The target was the alpha subunit of transcription initiation factor IIE from the archaeal group Nitrososphaerota, or possibly one domain of it. Its site was a largely helical surface, with hydrophobic side chains bordered by charged ones.

Target sequence: MIDKYEDPFVKISYMIGGDEYLKVARSLLKSQDGTDEEIASSTGLRINMVRKVLYDLFGKALITGVRVKDERKGWFVYRWRSRRDEVENFIENQKKRLVKDFNRD

Starting binder, a 74-residue minibinder: SEEERKARQEEMIALKEDKADELEKRKNPRFRRLGRFMKRKIEELKKDPSDPYKHVVLLEALDDAVEAAEKAEQ

This is the structural model for those sequences.
Amino acid sequence: MIDKYEDPFVKISYMIGGDEYLKVARSLLKSQDGTDEEIASSTGLRINMVRKVLYDLFGKALITGVRVKDERKGWFVYRWRSRRDEVENFIENQKKRLVKDFNRD
Amino acid sequence: SEEERKARQEEMIALKEDKADELEKRKNPRFRRLGRFMKRKIEELKKDPSDPYKHVVLLEALDDAVEAAEKAEQ
């Protein structure tokens, strides 16, 4: 069951795909960014499930990713980040529209 | 799956339907009007259930409206 006071980013993710999406979304909010491996470790989800969730959220523009050089491994990895602030701004703007609609009625 | 998505949507909507029912029983007509407005918007949402943004936006906006109305009554 999702908490009423949960971040809207997490709520949207849950509405898309359920508990796995909820867990990945919460993990993304706990840190500035994360790799698929870090998120899998944090959530306890299998890496293939984490990747499926991340690519789906990326395709829906809910998260972004950047390629960064992994200092320990010397190759590039994706670090994923929520677009939480953009989601929040969108929701606040839509709330203003609903207030106008309510007052007109 | 689509069925699972619909079930999640219905679960979150049910809490707001319960709240709208409670508001329609209040003495203050502003709350009764808000309850009717909530029910209308929820029915609109049910007609086009595919967009998770619409669900979250509506439910968050309804929560804010209820909170603002209750605060103004103080």

The binder's first helix lay by target Y14 and M15, its second by target D101, F102 and D105, and its third across target I12, I91 and L98. All structures and binding changes here were computed, not observed. Each design was compared with the best so far, the reference, initially the starting binder.

## Design 1: E4A

E4A left predicted binding essentially unchanged and was not kept. Neither side chain at this first-helix position made lasting contact with the target.

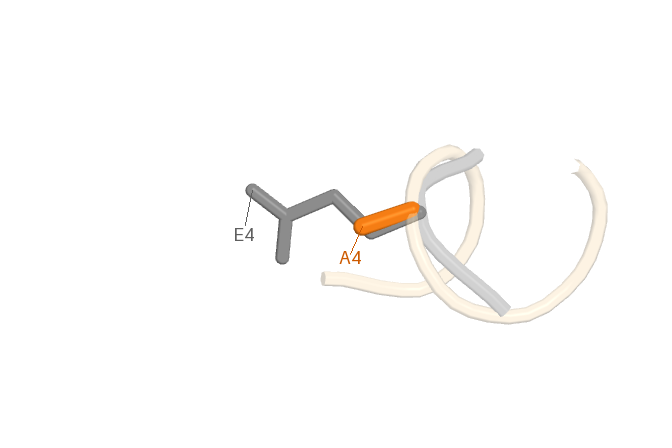
E4A, with no target residue near enough to draw; close-ups show old side chains in gray, new ones in orange and target residues in blue. These views use one predicted model apiece and draw its polar contacts as dashes; the text follows the consensus of the predictions, so the two can differ.

## Design 2: Q9L/L34V/K41D/V56I

Q9L/L34V/K41D/V56I was a far poorer predicted binder. The original residues had met, respectively, target M15, F102, D101 and the P8/K11/I12 patch. The variant could not be placed reliably, and no single replacement could be blamed.

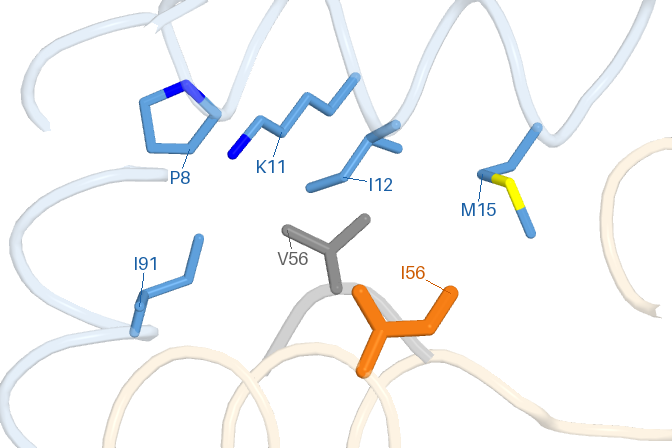
V56I laid onto the earlier pose, beside target P8, K11, I12, M15 and I91.

## Design 3: H55F

H55F was predicted to improve binding and became the reference. The third-helix histidine had rested against target M15, whereas the more hydrophobic phenylalanine made no consistent contact, so the contacts did not explain the gain.

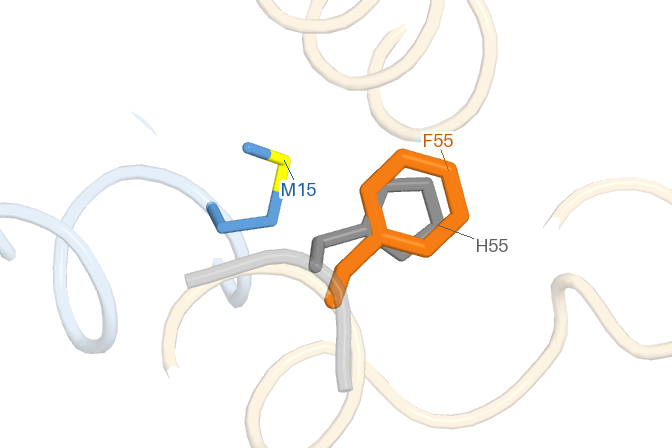
H55F beside target M15.

## Design 4: R5N/P52F/Y53W/A65Y

R5N/P52F/Y53W/A65Y ranked worse. Binder N5 gained a hydrogen bond to the backbone of target I16, and Y65 reached target V99 and F102. However, the larger F52 and W53 lost target M15 and F90, respectively. Those losses may have outweighed the new contacts.

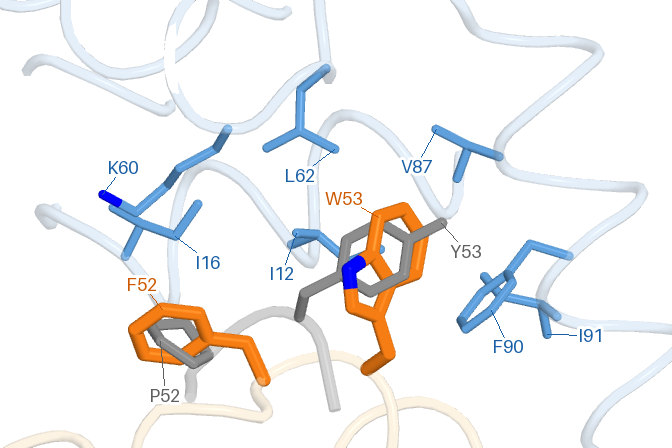
Y53W and P52F near target I12, I16, L62, F90 and I91.

## Design 5: F37Y

F37Y was predicted to impair binding. The second-helix phenylalanine had nestled against target L98, D101 and F102. Tyrosine hydrogen-bonded to D101 and the L98 backbone, but nonpolar contact with L98 was lost here and at neighbouring binder residues. The bonds probably did not repay the disturbed packing.

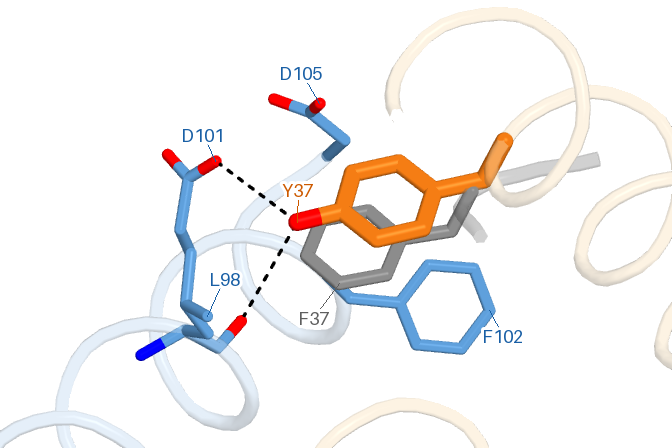
F37Y among target L98, D101, F102 and D105.

## Design 6: K41L

K41L also gave a predicted loss. The second-helix lysine had lain along target L98 and formed a salt bridge with target D101. Leucine lost the bridge and only grazed L98, apparently offering little in return.

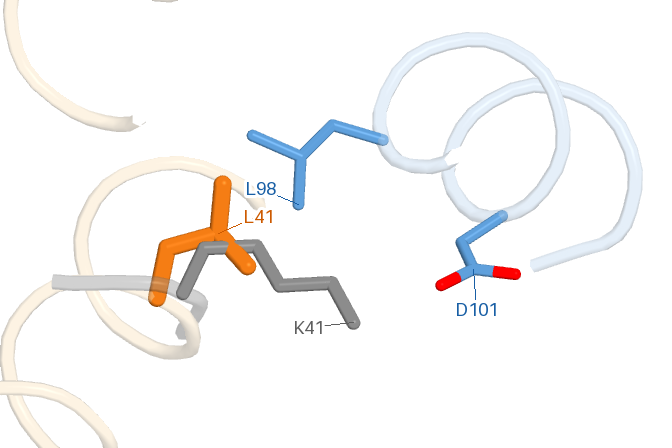
K41L beside target L98 and D101.

## Design 7: R30Q/R33N/V56Q/L62F

R30Q/R33N/V56Q/L62F ranked far worse. Binder N33 lacked the arginine's hydrogen bonds to the backbone of target F102 and D105, Q56 put a polar amide against target I12 and I91, and F62 lost target L98. Any of these could have contributed; position 30 remained marginal.

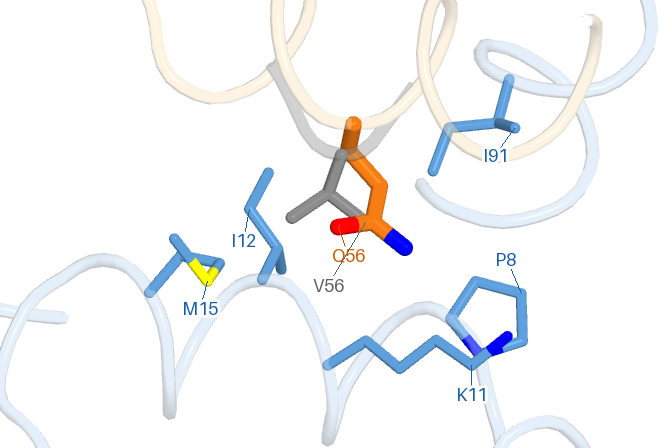
V56Q among target P8, K11, I12, M15 and I91.

## Design 8: R30I/V57Q/E60T/L62V

R30I/V57Q/E60T/L62V brought a large predicted loss. Although binder I30 settled against target F102, T60 lost the salt bridge to target K11 and V62 drew back from target L98. Binder Q57 still met target F90, I91 and Q94, but with a polar group probably ill suited to that mostly hydrophobic patch. The effects could not be separated.

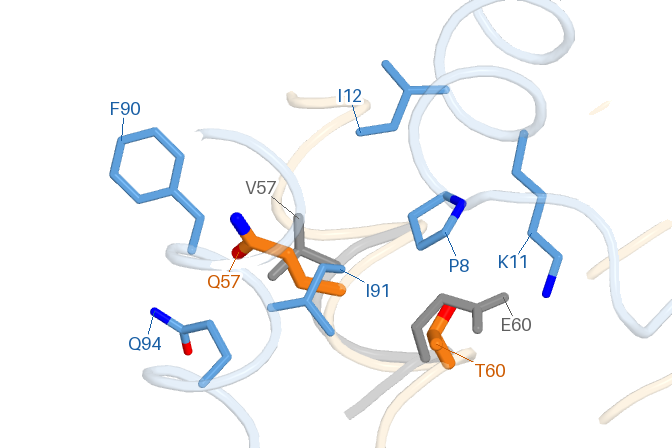
V57Q and E60T near target P8, K11, I12, F90, I91 and Q94.

## Design 9: V56R

V56R alone was predicted to diminish binding sharply. The third-helix valine had fitted against target K11, I12 and M15, and with arginine no dependable pose emerged. A long, positive side chain was presumably hard to accommodate in this snug spot beside a lysine.

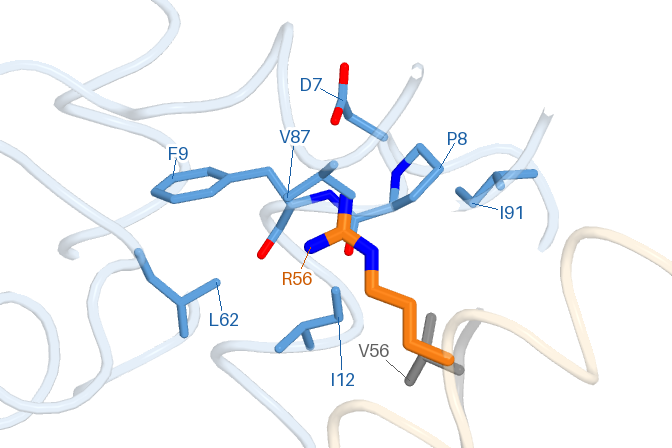
V56R laid onto the earlier pose, near target P8, F9, I12, V87 and I91.

## Design 10: R33I

R33I made a poorer predicted binder. Isoleucine still touched target F102 but could not reproduce the arginine's hydrogen bonds to the backbone of target F102 and D105. Hydrophobic contact alone seemed insufficient at this end of the site.

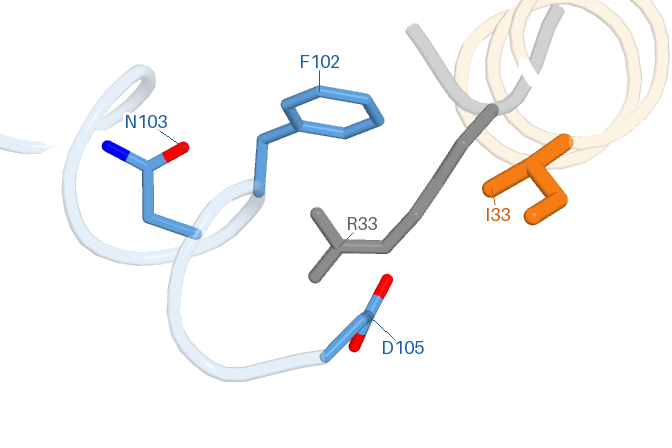
R33I beside target F102, N103 and D105.

## Design 11: E60M

E60M was predicted to impair binding. Methionine preserved the third-helix glutamate's contacts with target P8, K11 and I91, but not its salt bridge to K11, suggesting that the charge mattered.

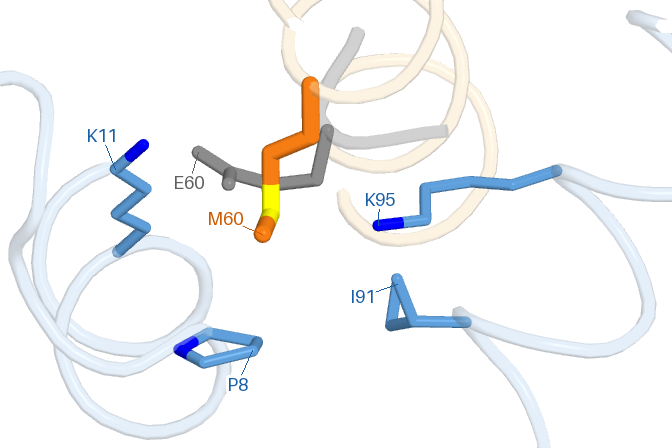
E60M near target P8, K11, I91 and K95.

## Design 12: M12F

M12F was predicted to boost binding greatly and became the reference, retaining H55F. Where the first-helix methionine had reached only target M15, phenylalanine also met target I2, K11 and Y14. Its broad, rigid ring probably covered nonpolar surface that had been left exposed.

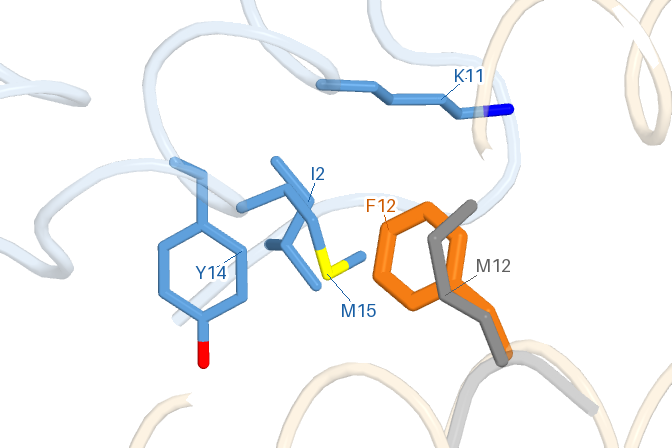
M12F among target I2, K11, Y14 and M15.

## Design 13: R26A

With R26A the ranking hardly moved, and the reference stood. This binder loop position stayed clear of the target with either residue.

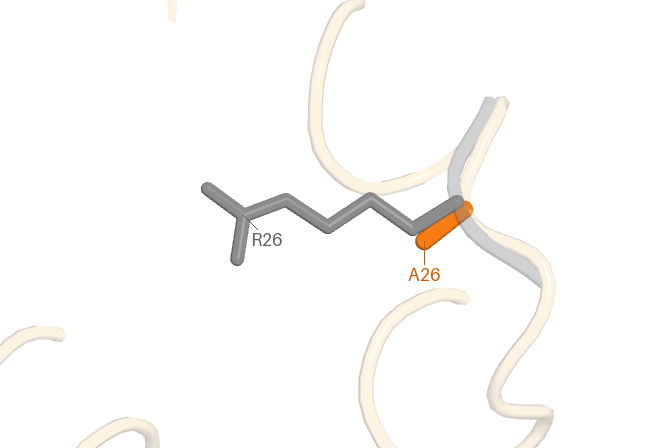
R26A, with no target residue close enough to draw.

## Design 14: F37L

F37L ranked far worse. Leucine kept target F102 but no longer reached target L98 or D101. Together with the tyrosine result, this suggested a need for a full aromatic ring without a polar tip.

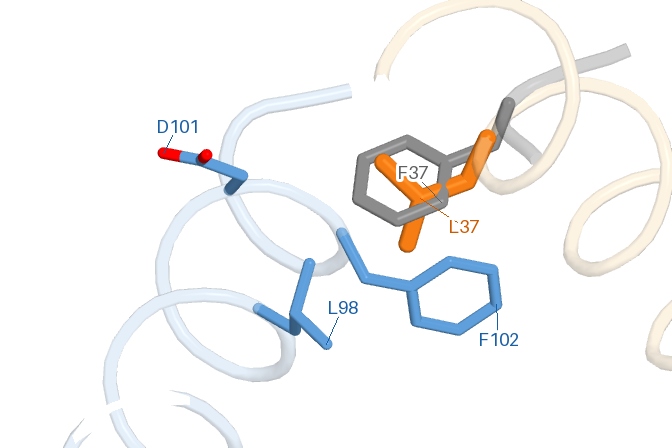
F37L beside target L98, D101 and F102.

## Design 15: K16M/K41E/E44K/D63E

K16M/K41E/E44K/D63E yielded a predicted gain, and all four replacements entered the reference. The longer binder E63 formed a salt bridge with target K11, which aspartate had not reached. Binder E41 lost the bridge to target D101 but stayed against target L98, while positions 16 and 44 remained off the interface. Elsewhere, binder E11 gained a hydrogen bond to target Y14, and binder R33 a salt bridge to target D105.

No replacement could be credited alone. The bridge to D101 was evidently dispensable in this setting, so the earlier K41L loss may partly have reflected poorer contact with L98.

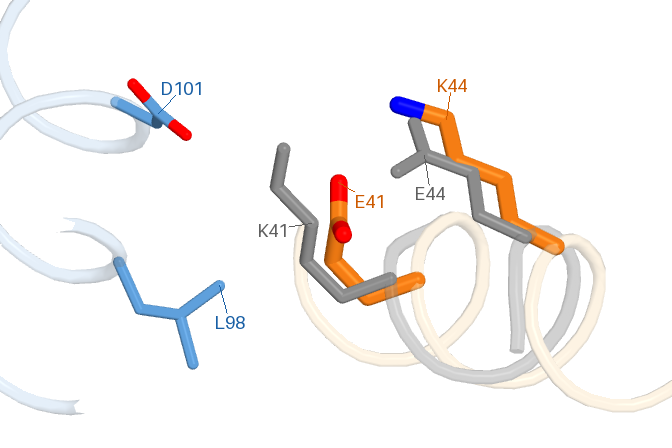
K41E and E44K, with target L98 and D101.

## Design 16: V57I

V57I made no appreciable difference to predicted binding and was not kept. Isoleucine held target I91 and Q94 while losing target K95; this third-helix position seemed to accept either branched hydrophobic residue.

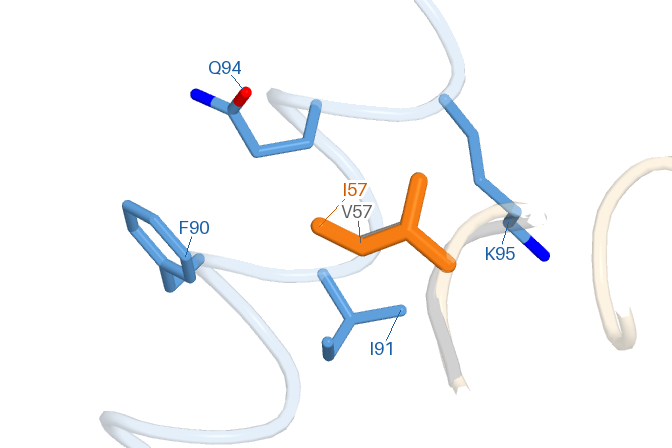
V57I near target F90, I91, Q94 and K95.

## Design 17: R8K/L34Q/E41D/E63D

R8K/L34Q/E41D/E63D was a poorer predicted binder. Binder K8 lacked the arginine's hydrogen bonds to the backbone of target Y14, M15 and I16. The shorter D41 scarcely reached target L98, and D63 lost its bridge to target K11. Binder Q34 still met target F102, but neighbouring R33 lost its hydrogen bonds and salt bridge. Conserving charge had not conserved contacts, though the cost of each replacement was unresolved.

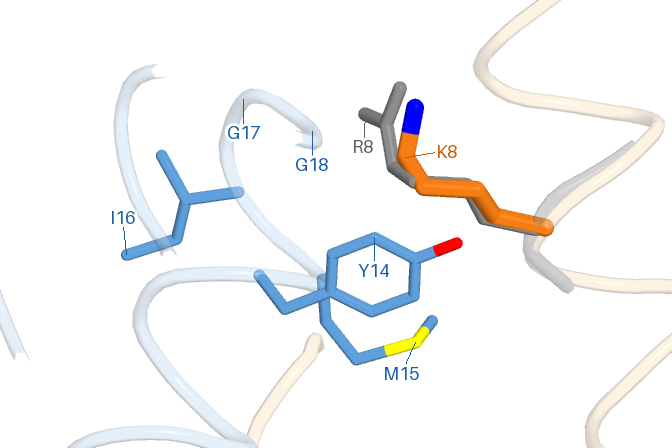
R8K beside target Y14, M15, I16, G17 and G18.

## What the predictions favored

Design 15 was the best overall, carrying M12F/K16M/K41E/E44K/H55F/D63E. It ranked far better than the start, with a confidently predicted interface.

Final binder: SEEERKARQEEFIALMEDKADELEKRKNPRFRRLGRFMKREIEKLKKDPSDPYKFVVLLEALEDAVEAAEKAEQ

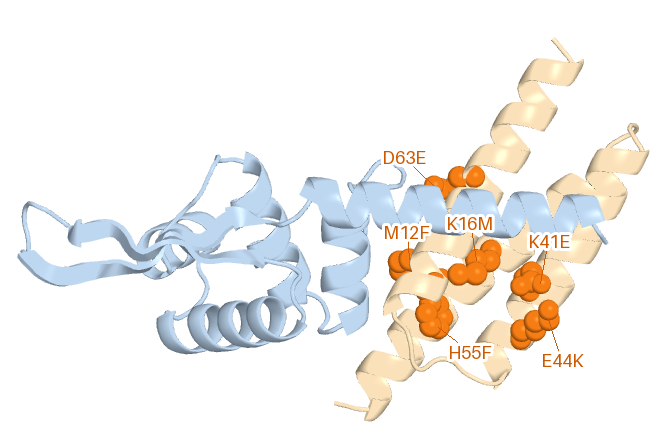
The final complex, with the target in pale blue, the binder in pale orange and side chains that differ from the start as orange spheres.

The predictions favored phenylalanine at binder position 12, against target Y14 and M15, and at 37, across target L98 and F102. They also preferred it to histidine at 55, which touched target M15 in the final model. Between these patches they favored compact hydrophobic residues: valine at binder 56, by target I12, and valine or isoleucine at 57, by target I91.

Around that core, the favored polar residues were binder R33, bonding to the backbone of target F102 and D105, and binder E60, paired with target K11. Binder R8, E63 and a side chain at 41 long enough to lie along target L98 also looked useful, on less direct evidence. Alanine at binder 4 or 26 mattered little.

The changes to avoid were a smaller or hydroxyl-bearing side chain at binder 37, a bulky charge at 56, and hydrophobic replacements that sacrificed the polar contacts of 33 or 60.